# Redesigning a minibinder for a type 11 methyltransferase domain

The target is Methyltransferase type 11 domain-containing protein, in a sequence that may be one domain of it.

Target sequence: MLVTSRSYAEYEAMFDLKELPESVLDCSGGGSSFTAEAAARGVDAIAVDPAYELAPAELVDTVRRSLPAGNGIVDEHQGSFVWHWYGEPARRDEMRIDAADRFLQDVTTSPERYVPGSLPDLPFPDRRFELVLCSHLLFTWADTFDRVWHLAALRELVRVADSEVRIFPLVIQGAGESVPFLPDVLAELDGVTCEIRKVPYEFQVGADEMLVITRT

Starting minibinder, 66 residues: VTYEELLARKKKIAKEQDDGTFDTASLKELMQTLKDFKAFREANPGTAETAGLHRIAYLLVKHLPF

Predicted structure:
């Protein structure tokens, strides 16, 4: 099992983040430093991921081993990736290493921020978090998880959100193909408005938009 | 494709992720295995095997580093 670490800077770009609200959930947070760095800013920040069931020593080992994962694939498939946001491979590597270090320090000192769980059934009460983030799970894997699963997952993200849900990216992994059922599942969400917004981040070619779901 | 074949492919992919041998061939095999998981779930709705494959797919994909 891999556990991927993304930096706060990557989250800022993927989700077009500015000032954080008082509470935030990182859904499928992995080994990302977002929750640690949001908490350092005084935010009530939680991450949820099934990987947080791992024993502490096993989680450390898995995160460390995951850092070089996929570098060879990126090198072999350069037509599938763009570098205008990262600039160079060395910058991406440095950001991921720093993120992993910050995550591992915070999960050790403040394990209560890191809750085991997975979509579509999150262990939180209704409206627990002002902002809910989910990256590289929904729509990215639309070839794996069908329309029914996506609707259930989106409803669960909205259930735990008090104000807003942001989801990135909105294209299928690989060539950046569109998700055929995306408009249909958005139309089935009650009590919300949905917006597709271009973001500063791009690495997988064509993955430069996020979904913003706002409670009405 | 049989349920046992899908479990064997999952076990191989998970081992490659764990021991650092996950490469381009591993990714191609993962993508095909996920398609075959979806096809199996669609042909066998509401079974215990179908629920197990859905959870396995979730664990294999959410941790990819891209």
């Amino acid at each position: 099992m891999l556990v991927t670490s993304r930096s706060y800077a990557e989250y800022e770009a993927m989700f077009d983040l500015k000032e954080l609200p008082e509470s935030v959930l990182d859904c499928s947070g992995g080994g990302s430093s977002f929750t640690a760095e949001a908490a350092a800013r005084g935010v009530d920040a939680i991450a949820v991921d099934p990987a947080y069931e791992l024993a502490p020593a096993e989680l450390v080992d898995t995160v460390r081993r995951s850092l070089p994962a996929g570098n060879g694939i990126v090198d072999e498939h350069q037509g599938s990736f763009v570098w205008h946001w990262y600039g160079e491979p060395a910058r991406r590597d440095e950001m991921r290493i720093d993120a992993a270090d910050r995550f591992l320090q915070d999960v050790t000192t403040s394990p209560e921020r890191y809750v085991p769980g997975s979509l579509p059934d999150l262990p939180f009460p209704d409206r627990r978090f002002e902002l809910v983030l989910c990256s590289h799970l929904l729509f990215t894997w639309a070839d794996t998880f069908d329309r029914v699963w996506h609707l259930a997952a989106l409803r669960e993200l909205v259930r735990v959100a008090d104000s807003e849900v942001r989801i990135f990216p909105l294209v299928i992994q690989g060539a950046g193909e569109s998700v055929p059922f995306l408009p249909d599942v958005l139309a089935e969400l009650d009590g919300v408005t949905c917006e597709i917004r271009k973001v500063p981040y791009e690495f997988q070619v064509g993955a430069d938009e996020m979904l913003v779901i706002t409670r009405t | 494709v049989t349920y046992e074949e899908l479990l064997a492919r999952k076990k191989k992919i998970a081992k490659e992720q764990d021991d650092g041998t996950f490469d381009t061939a591993s990714l191609k095999e993962l993508m095909q295995t996920l398609k075959d998981f979806k096809a199996f779930r669609e042909a066998n709705p509401g079974t215990a095997e179908t629920a197990g494959l859905h959870r396995i797919a979730y664990l294999l994909v959410k941790h990819l580093p891209f």

Every structure and every binding outcome below is computed; none has been measured.

## Q17F

What happens when the binder's Q17, on helix 1, becomes phenylalanine?

Result: computed binding goes down, so the starting design remains the running best. In that design, Q17 rests against M1 and L2 of the target, at the very start of the target's chain. The model can't place F17 with confidence, so those contacts can't be counted on in the mutant. Phenylalanine trades a polar, flexible side chain for a rigid aromatic ring. A likely reason for the loss is that the ring finds no settled place beside M1 and L2, even though both are apolar.

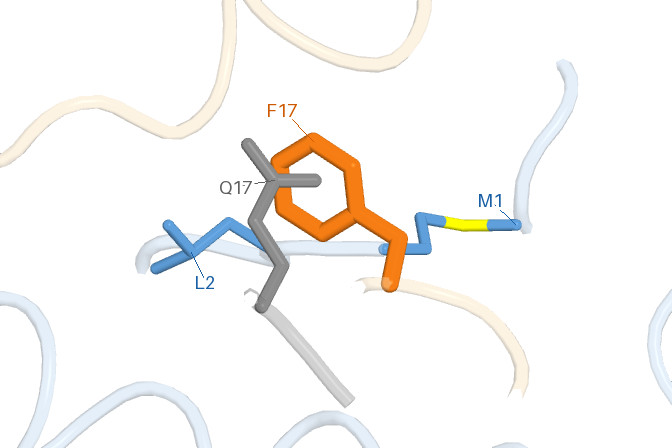
Close-up of Q17F, with the old side chain gray, the new one orange and the target's M1 and L2 blue. Here and below, any dashes link polar atoms that lie close in one sampled model; some don't hold up in repeat predictions, and the text doesn't count them.

## F22W and L59F

Two replacements are made together: F22W, in the loop after helix 1, and L59F, on helix 3. How does the double mutant compare?

Result: a predicted loss, and the running best stays as it is. Before the change, the binder's F22 lies against the target's I73, while L59 lies against P50. Neither new side chain gets a trustworthy position in the model. Both replacements add aromatic bulk where an apolar residue already has an apolar partner, and the extra size may be hard to fit. Because the two arrive together, the loss can't be assigned to either one.

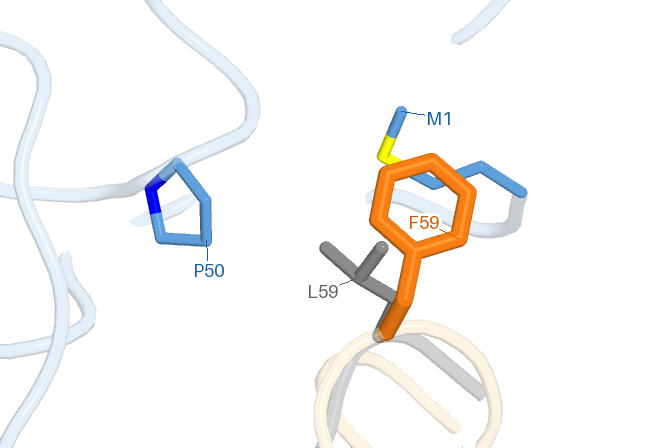
Close-up of L59F, with the target's M1 and P50.

## D23Y and F66H

This mutant pairs D23Y, in the loop before helix 2, with F66H, at the binder's last residue. Does the pair help?

Result: computed binding goes down, and nothing is carried forward. D23 has only a marginal contact with the target's I73. F66 does much more: its ring sits among G70, I73, V74 and F81, and its backbone hydrogen-bonds to R6 and H136. In the mutant, neither Y23 nor H66 is placed reliably. Histidine is more polar than phenylalanine, which probably suits those largely apolar neighbors less well. D23Y could also contribute, since nothing here separates the two.

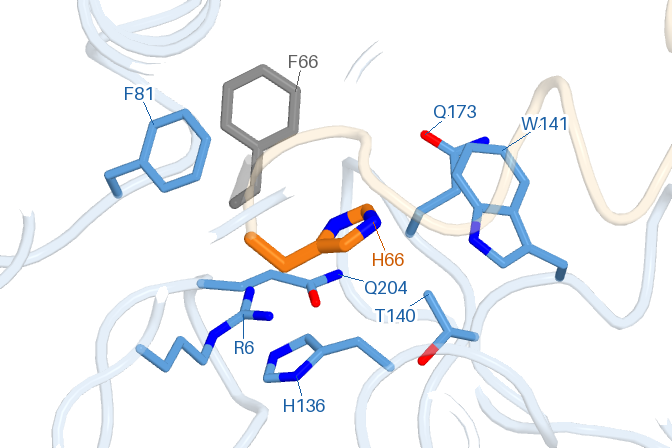
Close-up of F66H, with the target's R6, F81, H136, T140, W141, Q173 and Q204.

## L59A

Here L59, on helix 3, is replaced alone, this time by alanine. What does a much smaller side chain do?

Result: a predicted loss, so the running best is still the starting design. The leucine touches P50 of the target, and the model offers no dependable position for the alanine that takes its place. Alanine is apolar too, so polarity is not the issue. The likelier explanation is size: a single methyl group offers little surface to P50.

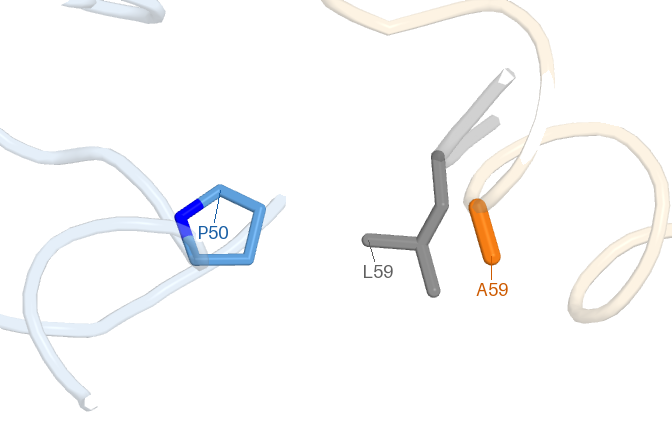
Close-up of L59A, with the target's P50.

## H63W

H63 lies in the loop near the binder's C-terminal end. What if it becomes tryptophan, the largest side chain available?

Result: computed binding is about level, and the running best doesn't change. H63 touches V3 and forms a backbone hydrogen bond to T4. W63 reaches much further, touching L2, V3, A69, G70 and I73, and its side chain hydrogen-bonds to the backbone of S66. The bond to T4 is gone, however. Elsewhere, the binder's K38 now meets D143, K62 hydrogen-bonds to S28 and L64 touches H136. All this added contact brings no predicted gain; perhaps the lost T4 bond offsets it. A longer list of contacts is not, in itself, a better prediction.

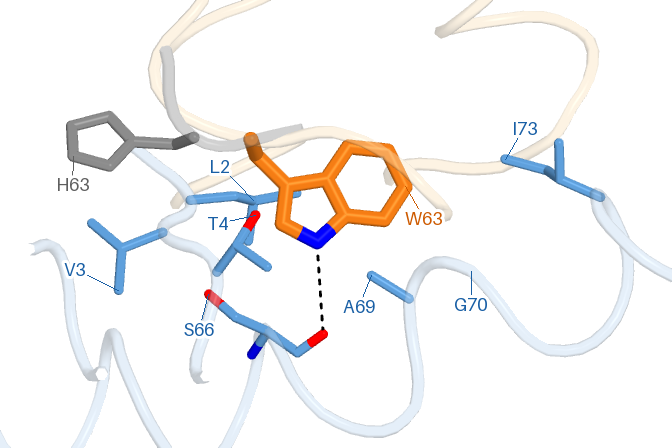
Close-up of H63W, with the target's L2, V3, T4, S66, A69, G70 and I73.

## T24S

At T24, near the start of helix 2, serine replaces threonine. Does removing one methyl group matter?

Result: computed binding goes up by a large margin, and T24S becomes the running best. Threonine hydrogen-bonds to the target's E76 and also rests on H77. Serine keeps the bond to E76 but gives up H77, and the binder's A57 loses its contact with F145 as well. Both residues carry a hydroxyl group, which fits the bond that survives. The contacts don't explain the size of the gain, though: the mutant makes fewer of them, not more.

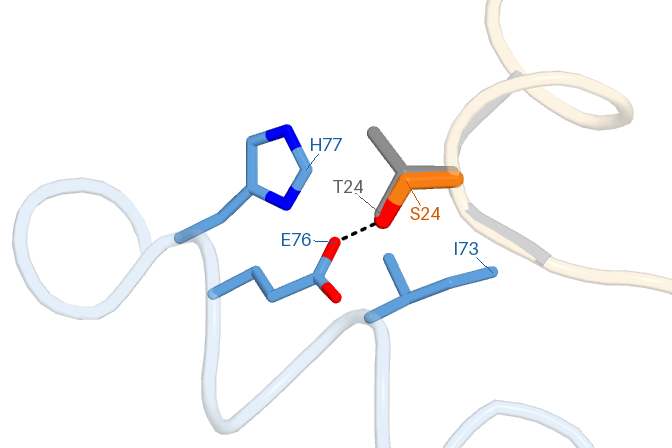
Close-up of T24S, with the target's I73, E76 and H77.

## K62V and H63N

Starting from the T24S design, two neighbors in the C-terminal loop change together: K62V and H63N. Where does that leave the binder?

Result: a plain predicted gain, and both replacements are carried forward. K62 had touched S28 and L137, with a side-chain hydrogen bond to the backbone of S28. V62 keeps only L137. N63 preserves most of what H63 did, namely the touch on V3, the backbone hydrogen bond to T4 and the side-chain hydrogen bond to D49, but it no longer reaches L2. Farther off, A57 regains F145 and Y58 gains contact with L119, while V61 loses a backbone hydrogen bond to W141. An uncharged, apolar valine plausibly suits L137 better than a charged lysine does, but the gain belongs to the pair.

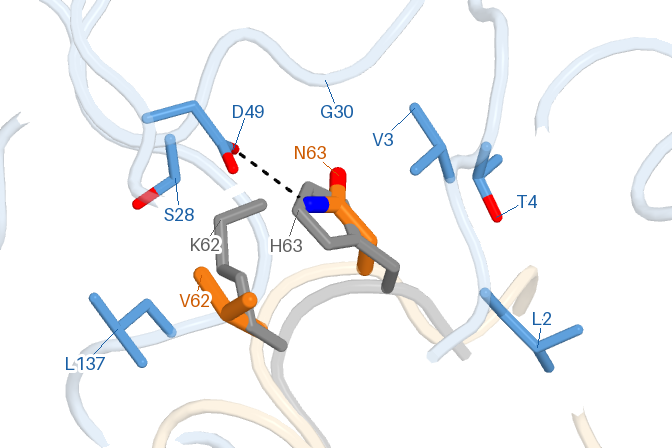
Close-up of H63N and K62V, with the target's L2, V3, T4, S28, G30, D49 and L137.

## Y58G

Y58 sits on helix 3. What is left if glycine removes its whole side chain?

Result: computed binding falls steeply, and the running best is kept. The tyrosine touches six target residues, P50, S118, L119, L137, F145 and W149, and its side chain hydrogen-bonds to the backbone of L119. The model has no firm placement for G58. Glycine has neither an aromatic ring nor a hydroxyl group, so it can't replace either kind of contact. That is the probable source of the large loss.

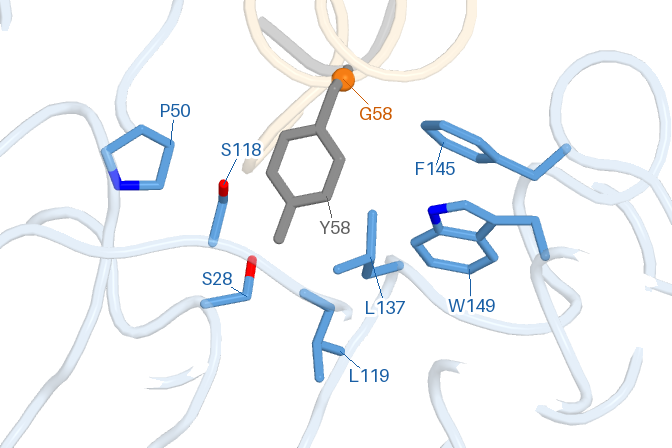
Close-up of Y58G, with the target's S28, P50, S118, L119, L137, F145 and W149.

## L64P

Can proline stand in for L64, in the C-terminal loop?

Result: a large predicted loss, so L64 stays. Leucine rests on the target's W141. Proline gives that up, touching H136 instead and forming backbone hydrogen bonds to T4 and R6. The surroundings shift too. S24 touches E76, M31 touches Q173 and V61 bonds through its backbone to W141, but L59 loses M1, and F66 loses G70 and I73. The new hydrogen bonds evidently don't make up for the damage in the model. Losing apolar contact at W141 and around F66 is a reasonable explanation.

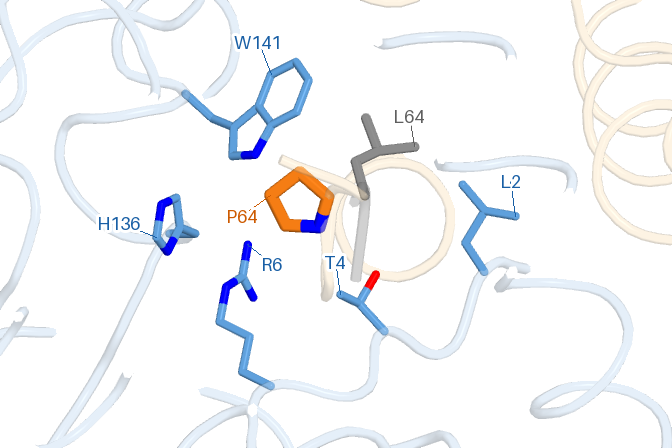
Close-up of L64P, with the target's L2, T4, R6, H136 and W141.

## L34H

L34 lies on helix 2. How does histidine fare there?

Result: computed binding drops sharply, and the replacement is not kept. L34 touches W141 and T144 of the target, and H34 can't be positioned with confidence. Histidine is the more polar of the two, which probably makes it a poorer partner for the broad, largely apolar ring system of W141.

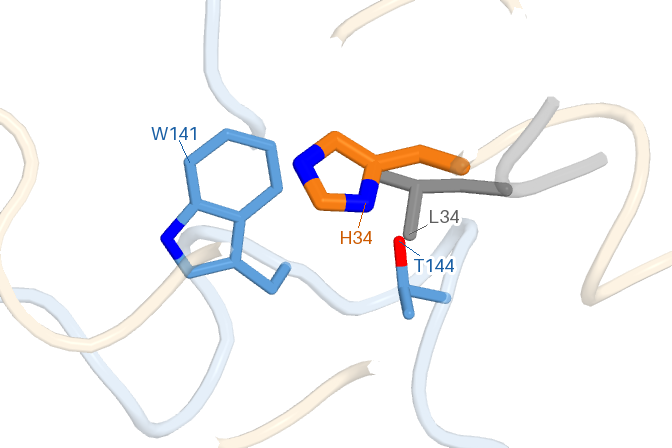
Close-up of L34H, with the target's W141 and T144.

## G52T

G52, on helix 3, has no steady contact with the target. Can replacing it with threonine change anything?

Result: a plain predicted gain, and G52T joins T24S, K62V and H63N in the running best. T52 doesn't contact the target steadily either. The differences lie elsewhere: the side chain of Q17 gains a hydrogen bond to the backbone of L2, while P65 loses its touch on A69. Any benefit from T52 would have to be indirect, and the contacts don't show how it arises.

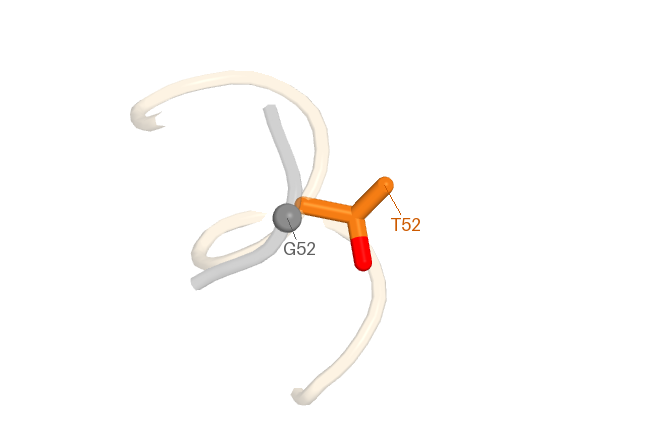
Close-up of G52T, where no target residue is close enough to be drawn.

## Y3F

Y3, on helix 1, becomes phenylalanine and so loses its hydroxyl group. Is that group needed?

Result: computed binding is essentially unchanged, and Y3 stays. Neither the tyrosine nor the phenylalanine has a steady contact with the target. The one listed difference is that P65 touches A69 again. With position 3 away from the interface, a level outcome is unsurprising.

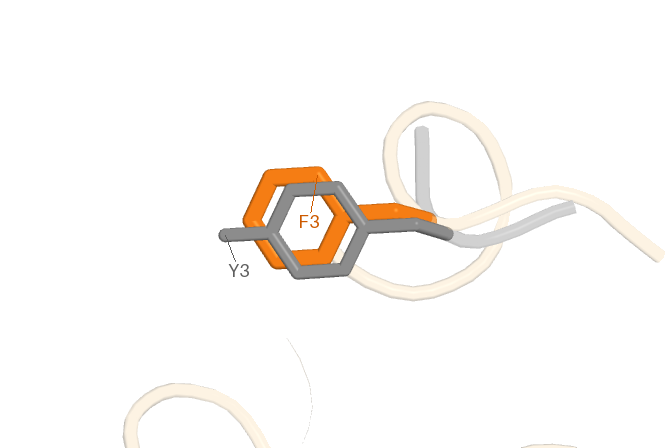
Close-up of Y3F, where no target residue is close enough to be drawn.

## A48E and L59V

Two helix 3 replacements are combined, A48E and L59V. Does the pair shift the prediction?

Result: no clear change, so the running best stands. Position 48 has no steady target contact with either residue. At position 59, leucine touches P50, whereas valine touches M1. V62 also gains S28, and R55 loses its hydrogen bond to S118. Valine is apolar and larger than alanine, which may be why it is tolerated where L59A was not. A48E could be hiding a small effect, however.

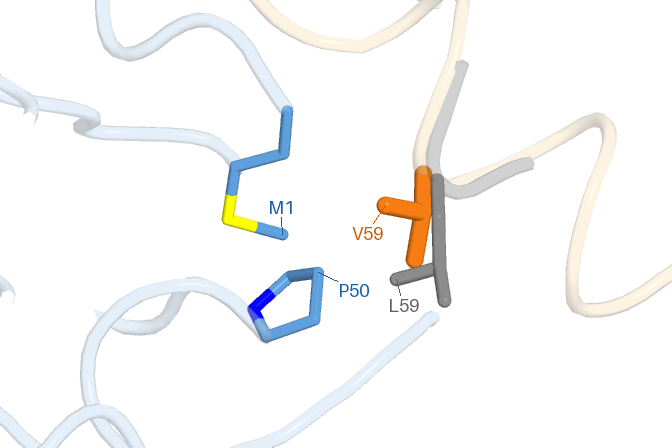
Close-up of L59V, with the target's M1 and P50.

## A25K

What does a positive charge do at A25, on helix 2?

Result: computed binding holds about level, and A25 is kept. Neither alanine nor lysine contacts the target steadily. Nearby, F37 gains T144 and R41 gains a further touch on D146, yet neither brings a predicted gain. The new charge probably has no close partner on the target.

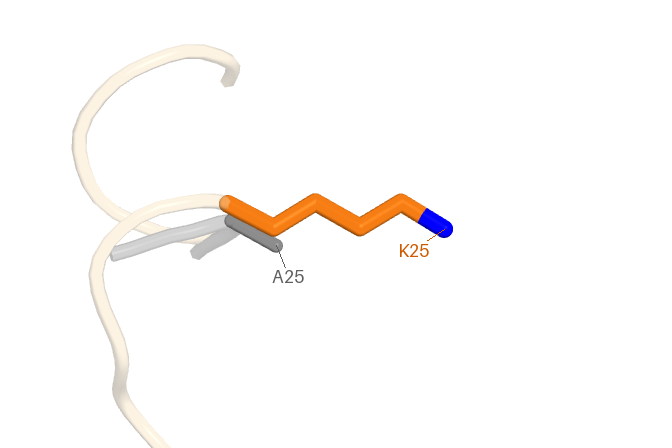
Close-up of A25K, where no target residue is close enough to be drawn.

## R41P

R41 is on helix 2. Can proline take its place?

Result: a predicted loss, and R41 remains. The arginine forms a salt bridge with the target's D146 and a side-chain hydrogen bond to the backbone of T144. P41 has no steady contact. K38 partly fills in, touching D143 and bonding to its backbone, and P65 touches A69, but R55 loses S118 and the backbone of F66 loses H136. Proline carries no charge to pair with D146, which likely accounts for at least part of the loss.

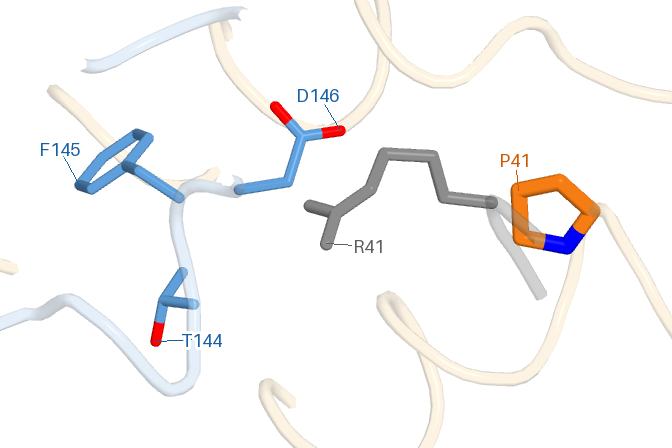
Close-up of R41P, with the target's T144, F145 and D146.

## K28E

At K28, on helix 2, glutamate reverses the charge. Does the target respond?

Result: computed binding barely moves, and K28 stays. Neither side chain has a steady contact with the target. The hydrogen bond from R55 to S118 disappears, without a clear predicted cost. Position 28 is probably too remote for its charge to matter much.

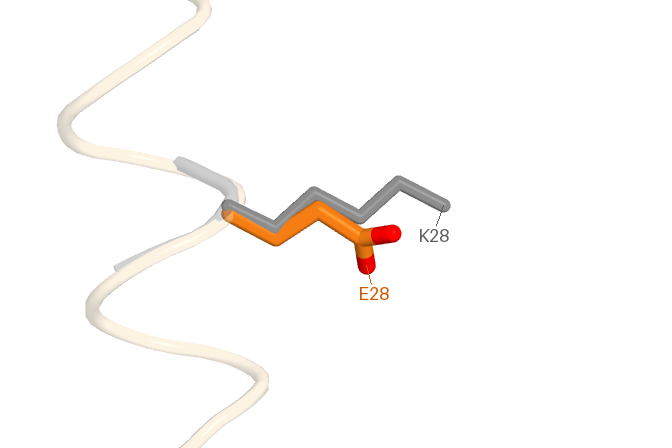
Close-up of K28E, where no target residue is close enough to be drawn.

## D18S

D18, on helix 1, becomes serine, which is smaller and uncharged. What follows?

Result: computed binding is about the same, and D18 is retained. The aspartate's side chain hydrogen-bonds to the backbone of M1, and its own backbone bonds to R65. Serine keeps only a faint contact with R65. P65 gains A69, while R55 loses S118. Those D18 bonds seem to contribute little to the prediction, perhaps because they sit at the edge of the interface.

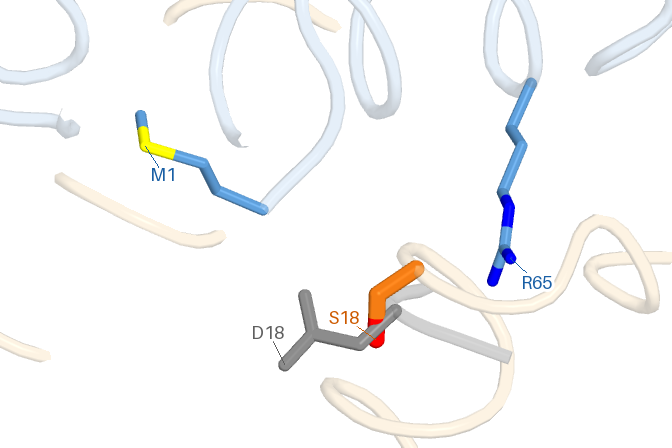
Close-up of D18S, with the target's M1 and R65.

## The overall best

The best design overall carries T24S, G52T, K62V and H63N, and its computed binding is far above that of the starting design.

Final sequence: VTYEELLARKKKIAKEQDDGTFDSASLKELMQTLKDFKAFREANPGTAETATLHRIAYLLVVNLPF

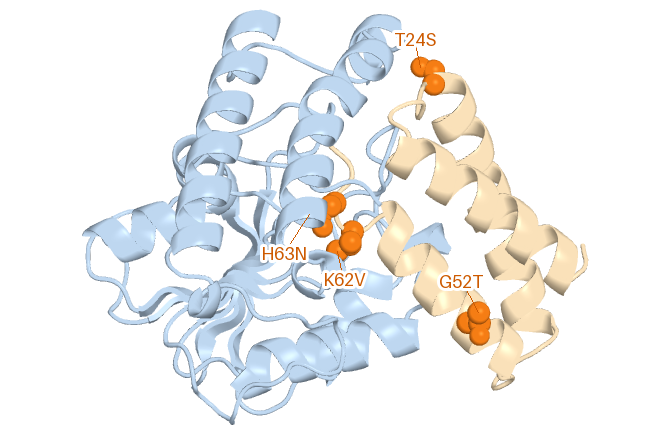
The whole final complex, with the target pale blue, the binder pale orange and the side chains that differ from the start shown as orange spheres.

## What this target wants from a binder

The predictions favor an apolar and aromatic core. Position 58 wants a large aromatic side chain with a hydroxyl group, as in tyrosine, to meet P50, L119, L137, F145 and W149. Positions 34 and 64 want leucine against W141; histidine at the first and proline at the second both bring large predicted losses. Position 59 favors a mid-sized apolar side chain. Alanine does worse there, valine holds level alongside A48E, and phenylalanine does worse alongside F22W.

Around this core, the predictions favor a few well-matched polar contacts. Position 41 wants a positive charge facing D146. Position 24 favors serine, a small hydroxyl residue that bonds to E76. Valine at 62 and asparagine at 63 are favored as a pair, and tryptophan at 63 adds contacts without a predicted gain. Glutamine is preferred to phenylalanine at 17. Keeping phenylalanine at 22 and 66 looks prudent, though each was tested only alongside another replacement.

Positions 3, 18, 25 and 28 tolerate the single replacements tried, so they offer little leverage. Position 52 is a reminder that a residue without target contact can still shift the prediction. What to avoid is polarity against W141, lost bulk at 58 or 59, and proline at 41 or 64.